# Mutating a nanobody against a Pseudomonas TrfB repressor protein

The target was the TrfB transcriptional repressor protein domain-containing protein from Pseudomonas aeruginosa.

Target sequence: MTEEQFSALAELMRLRGGPGQDAARLVLVNGLKPTEAARQTGITPQAVNKTLSSCRRGIELAKRVFT

Starting nanobody, numbered sequentially along the chain: QVQLQESGGGLVEAGGSLRLSCLGSGLTFSSLAMGWFRQAPGKEREFVASITSSGSRTNYADSVKGRFTISRDNAKNTVYLQMSSLKPEDTAVYYCAGARDGIPYVWGQGTQVTVSS

Here is the predicted structure of the unmutated complex.
Amino acid sequence: MTEEQFSALAELMRLRGGPGQDAARLVLVNGLKPTEAARQTGITPQAVNKTLSSCRRGIELAKRVFT
Amino acid sequence: QVQLQESGGGLVEAGGSLRLSCLGSGLTFSSLAMGWFRQAPGKEREFVASITSSGSRTNYADSVKGRFTISRDNAKNTVYLQMSSLKPEDTAVYYCAGARDGIPYVWGQGTQVTVSS
């Protein structure tokens, strides 16, 4: 996805910044693997996957209502 | 780049009506799916209504079905939300959103709707 889409998704999801959001951006915008995003942001792979699951739910809601 | 500007919010008595407008600027307004979301204090932003780029399909949250109507005028780059039978529970900041490929990428700044009992 684009940076603009990630930023709009973050508004919808009420993501409050921090290493979880940075890791999700690295995966969804920049295409890093979750384990590498965890390493770069200093959090666990489990924490990265939790944030990605929240983002996935937000994306699915958006696609359901806009298509 | 698309920009969105909401208007039409205000204070209204329960049972009353309001019409919100969302004016888009930019070359691609007619190609975007559009929607309204709302956020009450202390709550998450929630979906209200959406409309496809052509206007051929609409969706509504269950809490507003039968009371709210979304429409668009692509010649005027505008999306509307006609709100009727307003309840205090409808009190929120209302945000307009534009989406491409089903994913939102632009928000308006919001307009406050306050429904007094």
């Amino acid at each position: 996805m684009t940076e603009e889409q990630f930023s709009a998704l973050a508004e919808l999801m009420r993501l409050r910044g921090g290493p979880g959001q940075d890791a999700a951006r690295l995966v969804l915008v920049n295409g890093l693997k979750p384990t590498e995003a965890a390493r770069q942001t200093g959090i666990t792979p489990q924490a990265v996957n939790k944030t990605l699951s929240s983002c996935r739910r937000g994306i699915e809601l958006a696609k359901r209502v806009f298509t | 780049q698309v920009q969105l500007q909401e208007s039409g919010g205000g204070l209204v008595e329960a049972g009353g009506s309001l019409r919100l407008s969302c004016l888009g600027s930019g070359l691609t307004f007619s190609s975007l799916a559009m929607g309204w979301f709302r956020q009450a204090p202390g709550k998450e932003r929630e979906f209200v209504a959406s409309i496809t780029s052509s206007g051929s399909r609409t969706n509504y949250a269950d809490s507003v079905k039968g009371r709210f109507t979304i429409s668009r005028d692509n010649a005027k780059n505008t999306v509307y939300l006609q709100m009727s039978s307003l309840k205090p529970e409808d009190t929120a900041v209302y945000y307009c959103a534009g989406a491409r490929d089903g994913i939102p990428y632009v928000w308006g700044q919001g307009t406050q709707v306050t429904v007094s009992s």

Every structure here, and every gain, loss or tie, was computed rather than measured.

## Design 1: A33S

Relative to the starting sequence, A33S gave a roughly equivalent predicted binder. Ala33, in the nanobody's CDR1, rested against the target's Phe66. Serine kept that contact and added a hydrogen bond to the Phe66 backbone, but with no clear benefit, so alanine stayed.

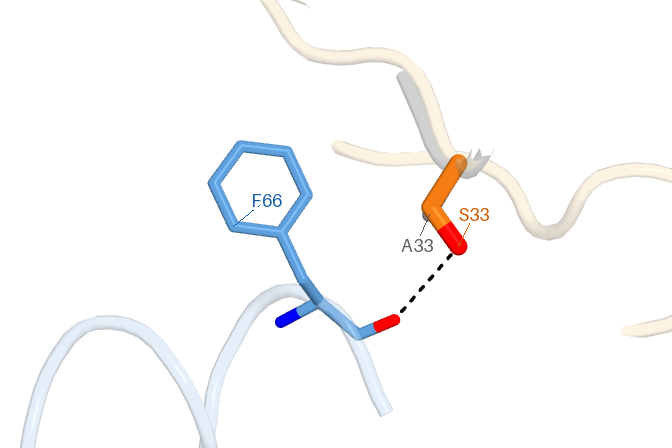
A33S beside target Phe66, with the old side chain gray, the new one orange and target residues blue. The close-ups each come from a single predicted structure, whose polar contacts are dashed; only those that persist from model to model count as bonds in the text.

## Design 2: S50Q

The predicted interface with S50Q was far worse than that of the parent sequence. Ser50 in CDR2 had hydrogen-bonded to the backbone of target Val65, whereas the glutamine variant could not be placed reliably on the target. The longer side chain probably did not fit where a short hydroxyl had. Serine was retained.

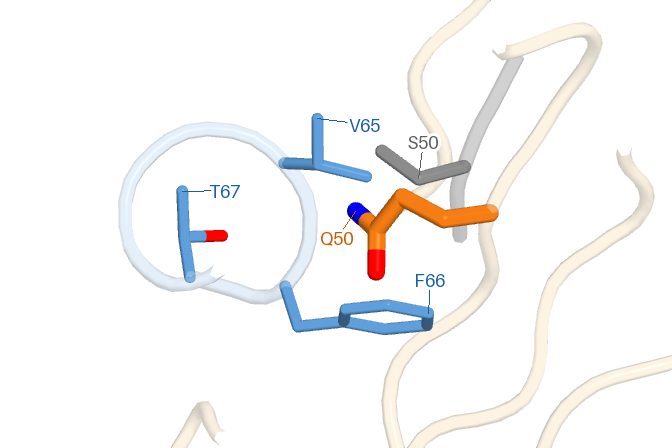
S50Q with target Val65, Phe66 and Thr67.

## Design 3: I103D

I103D: a much worse binder, by prediction. Ile103 in CDR3 lay against the target's Gln5 and Lys63, and aspartate left the binding mode uncertain. A nearby lysine might seem to invite an acid, but the position more likely needed nonpolar bulk against the carbon portions of those side chains. The mutation was dropped.

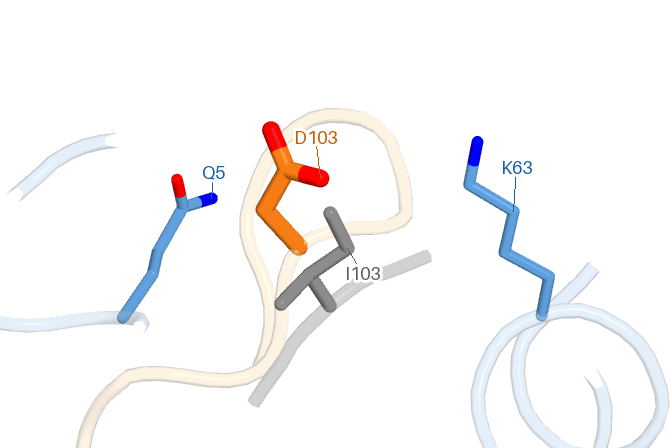
I103D, laid onto the parent's pose, with target Gln5 and Lys63.

## Design 4: V106Q

With V106Q, affinity was expected to hold about steady. Valine and glutamine at this CDR3 position both only grazed target Ala8, which may explain the tolerance. The binder's Arg45 picked up a contact with target Glu11, but the parent sequence stood.

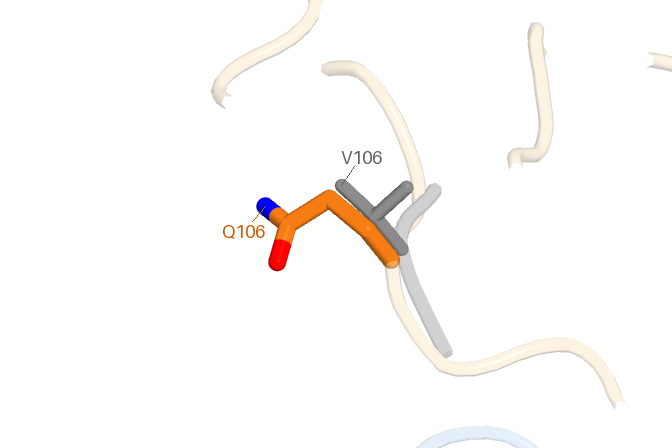
V106Q, with no target residue close enough to be drawn.

## Design 5: V106G

Put simply, V106G was predicted to make the binder stick far less tightly, and it was discarded. No dependable pose emerged, which the loss of valine's faint contact with target Ala8 did not explain. Since glutamine was tolerated, glycine may have made CDR3 too flexible to hold its shape.

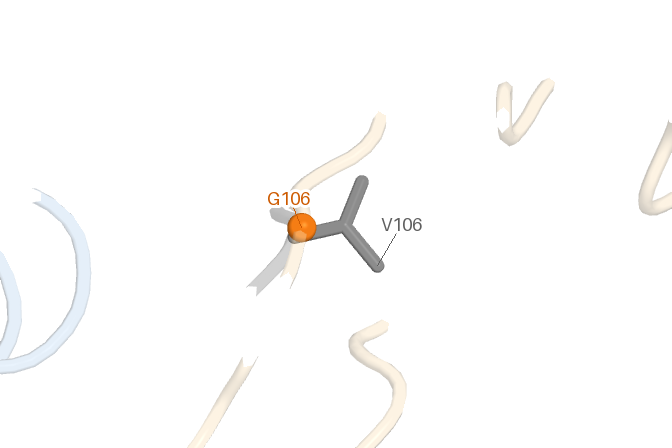
V106G, with no target residue near enough to show.

## Design 6: N59K and Y105F

Together, N59K and Y105F made a better predicted binder than the parent sequence. In CDR2, Asn59 had hydrogen-bonded to the backbone of target Val65. The longer lysine lay against Val65 and bonded to the backbones of Arg64 and Thr67, plausibly because its amine suited the carbonyls exposed at a helix end.

In CDR3, Phe105 kept tyrosine's contacts with target Glu4 and Gln5, while the binder's Pro104 lost its packing against target Ala62. Neither mutation was tested alone, so neither could take the credit. Both were carried forward.

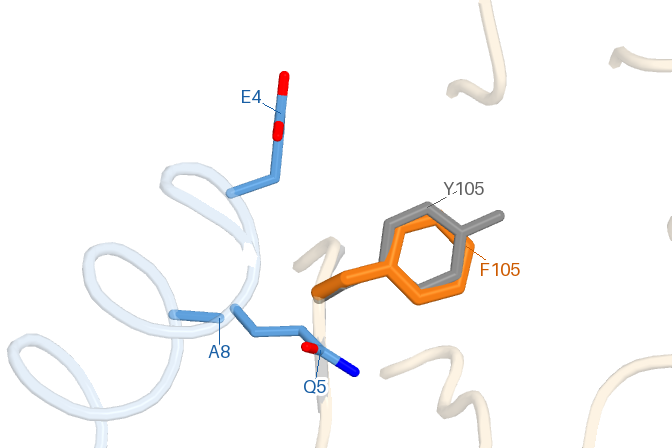
Y105F with target Glu4, Gln5 and Ala8.

## Design 7: A33I

The modelled interface with A33I was worse than the parent's. Isoleucine touched target Phe66 just as alanine had, and the binder's Pro104 gained a contact with target Ala8, so the contacts offered no obvious cause. Given that serine was tolerated, the branched side chain may have been too large. Alanine remained.

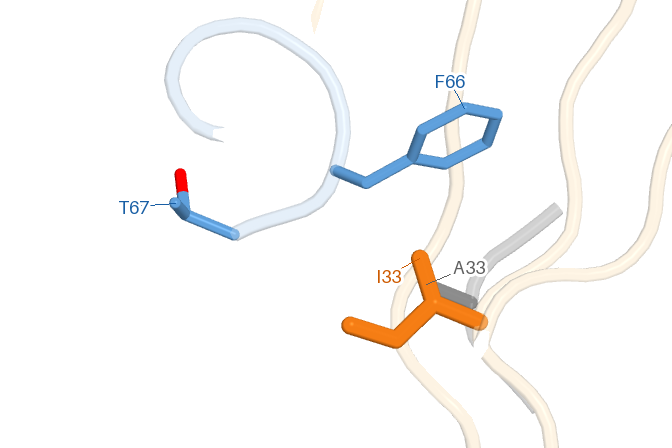
A33I next to target Phe66 and Thr67.

## Design 8: I103L

I103L: a better predicted binder, and the new parent sequence. Leucine kept isoleucine's contacts with target Gln5 and Lys63 and also reached Met1 and Ile59. Elsewhere, the binder's Ser50 settled against target Phe66, and Pro104 against Ala8. Moving the branch one carbon outward apparently let a side chain of equal size cover more nonpolar surface.

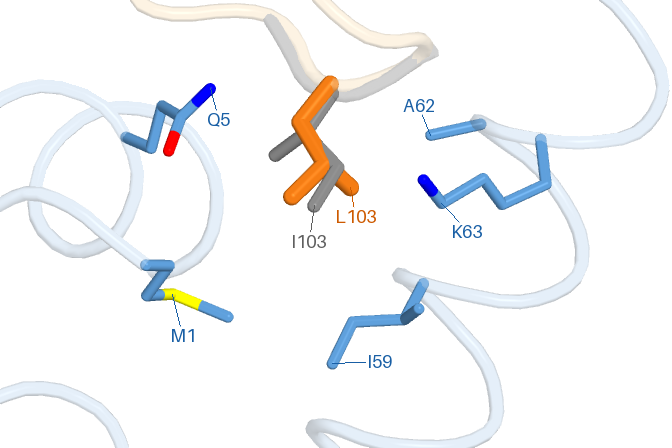
I103L among target Met1, Gln5, Ile59, Ala62 and Lys63.

## Design 9: K59R

With K59R, computed affinity stayed about level. Arginine preserved the packing against target Val65 and the hydrogen bond to the Arg64 backbone, but not the one to Thr67. Either long, positive side chain seemed to suit this helix end, and lysine was kept.

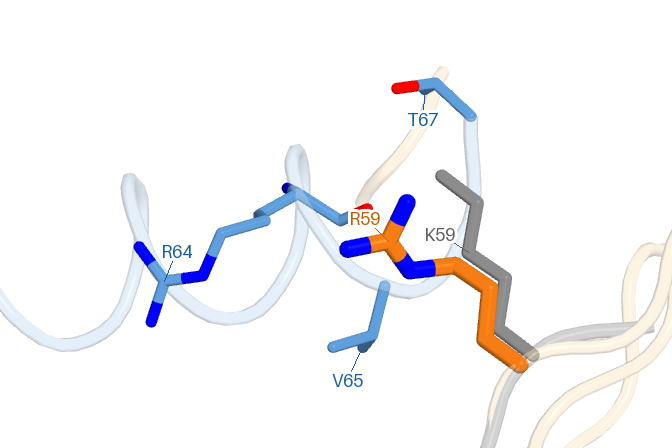
K59R with target Arg64, Val65 and Thr67.

## Design 10: P104R

In short, P104R was predicted to loosen binding greatly. Pro104 in CDR3 had sat against the target's Ala8 and Phe66, and with arginine the model found no trustworthy arrangement of the complex. A long, charged side chain was probably a poor match for that hydrophobic spot, and it was not adopted.

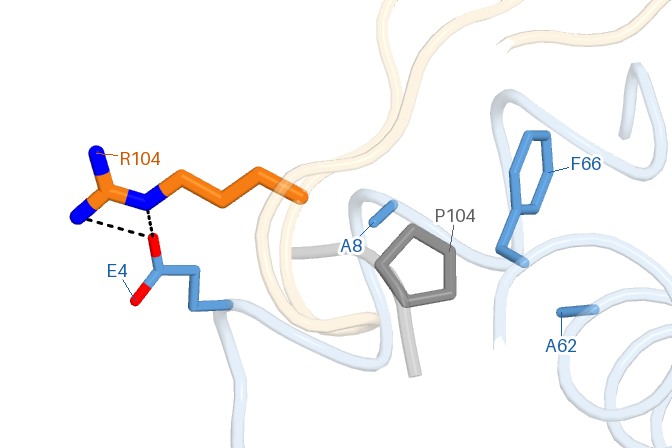
P104R with target Glu4, Ala8, Ala62 and Phe66.

## Design 11: L103G

Compared with the parent sequence, L103G gave a far poorer predicted binder. Glycine gave up leucine's contacts with target Met1, Gln5, Ile59 and Lys63 and merely brushed Ala62. The binder also lost Arg100's backbone hydrogen bond to target Gln5 and Phe105's contact with Glu4. This suggested that leucine helped seat the surrounding loop, and it stayed.

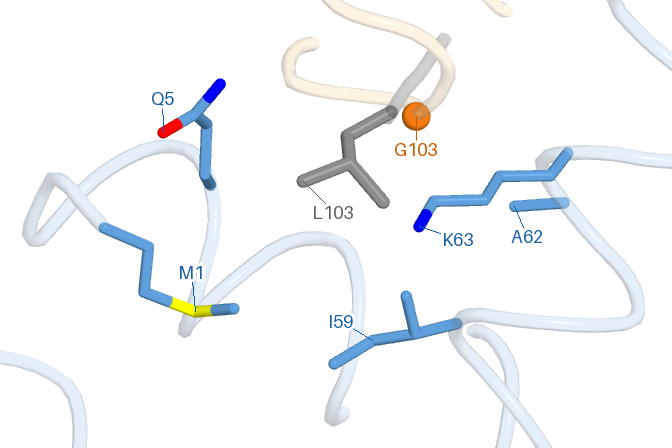
L103G with target Met1, Gln5, Ile59, Ala62 and Lys63.

## Design 12: F105S

The computed interface with F105S was worse than that of the parent sequence. The binder's ring had lain across target Glu4 and Gln5, while serine hardly reached them or Ala8. Although those two residues are polar, they appeared to favor a broad aromatic face over a small hydroxyl. Phenylalanine was retained.

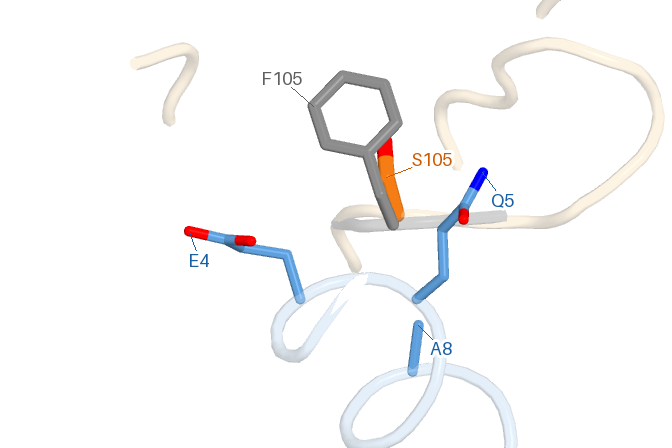
F105S beside target Glu4, Gln5 and Ala8.

## Design 13: A99G

A99G: a much weaker predicted binder, so it was set aside. Without the methyl group of Ala99, this CDR3 position nearly lost touch with target Phe66. The binder's Ser50, Lys59 and Leu103 also lost their packing against target Phe66, Val65 and Lys63, respectively. A new backbone hydrogen bond between binder Lys43 and target Arg14 did not compensate. A cavity beside Phe66, a floppier loop, or both could have been responsible.

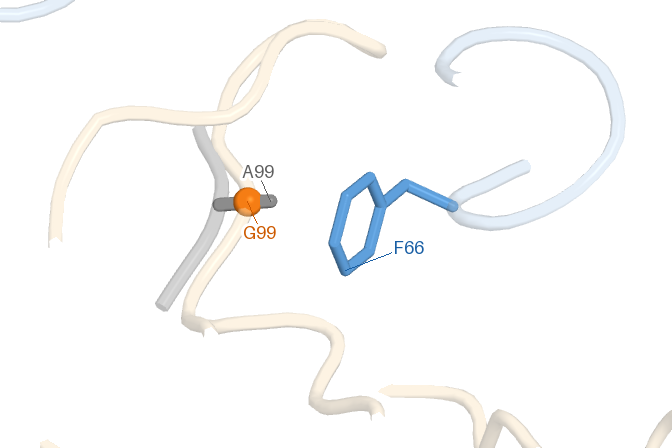
A99G next to target Phe66.

## Design 14: G102E

With G102E, affinity was expected to change little. Gly102 in CDR3 only skimmed target Ala62, Lys63, Phe66 and Thr67. Glutamate leaned on Lys63 and Thr67 without forming a salt bridge, while the binder's Leu103 lost its own contact with Lys63. The gain and loss may have cancelled, and glycine stayed.

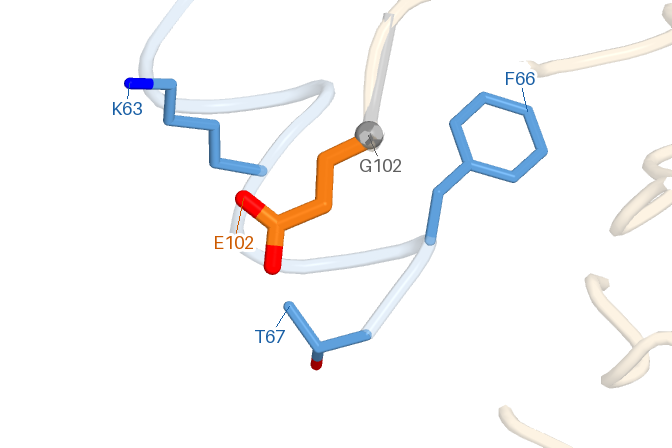
G102E with target Lys63, Phe66 and Thr67.

## Design 15: R57E

Put simply, R57E was predicted to leave the binder sticking about as before. The nanobody's Arg57, in CDR2, made only glancing contact with target Thr67, and glutamate made no consistent contact at all. The position was probably too peripheral for a charge reversal to matter. The parent sequence was unchanged.

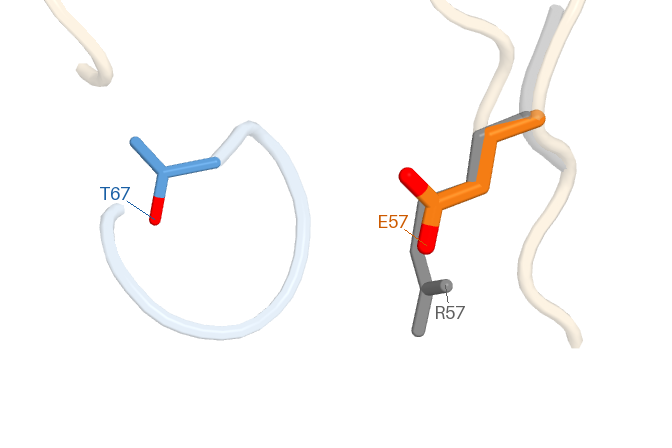
R57E near target Thr67.

## Design 16: P104I

Relative to the parent sequence, P104I gave a better predicted binder and was kept. Isoleucine touched the same target residues as proline, Ala8 and Phe66, so new partners did not explain the gain. It may have filled the hydrophobic space more completely, which would also fit the poor result with charged arginine.

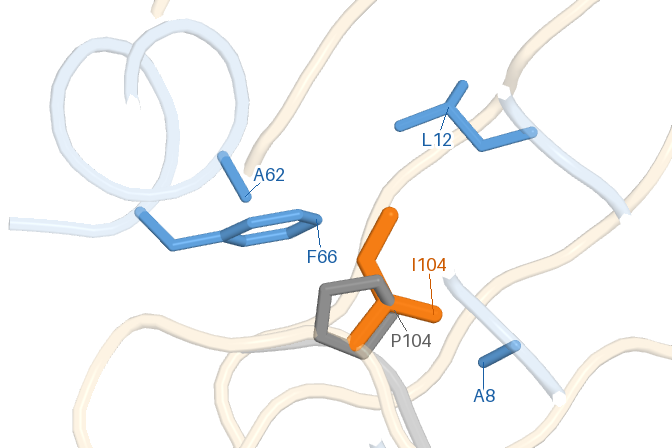
P104I with target Ala8, Leu12, Ala62 and Phe66.

## The final sequence and what the predictions favor

The best design overall carried N59K, I103L, P104I and Y105F, and was predicted to bind far better than the starting nanobody, with a confidently modelled interface.

Final sequence: QVQLQESGGGLVEAGGSLRLSCLGSGLTFSSLAMGWFRQAPGKEREFVASITSSGSRTKYADSVKGRFTISRDNAKNTVYLQMSSLKPEDTAVYYCAGARDGLIFVWGQGTQVTVSS

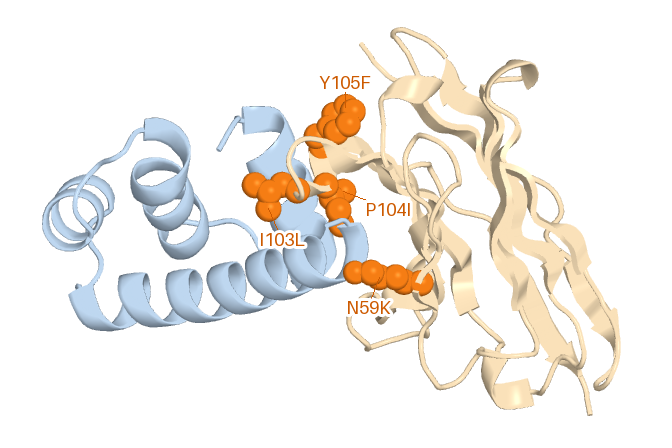
The whole final complex, with the target pale blue, the binder pale orange and side chains that differ from the start as orange spheres.

The predictions favored a close, largely nonpolar fit around target Phe66, with small residues at binder positions 33 (alanine or serine) and 99 (alanine), and isoleucine at 104. Next door, they favored leucine at 103 against target Met1, Gln5, Ile59 and Lys63, and an aromatic ring at 105 over Glu4 and Gln5.

At the target's C-terminal end, the preferred arrangement used backbone hydrogen bonds, from the binder's short Ser50 to Val65 and from lysine or arginine at 59 to Arg64.

The nanobody framework also contributed, though it was never mutated. Phe37, Phe47 and Trp107 together covered target Ala8, Glu11, Leu12, Val65 and Phe66, and Arg45 formed a salt bridge with Glu11 in the final model.

The changes to avoid, by these predictions, were extra bulk at binder positions 33 and 50, charge at 103 and 104, a small polar residue at 105, and glycine at 99, 103 or 106. Glutamate at 57 or 102 and glutamine at 106 were tolerated but brought no predicted gain.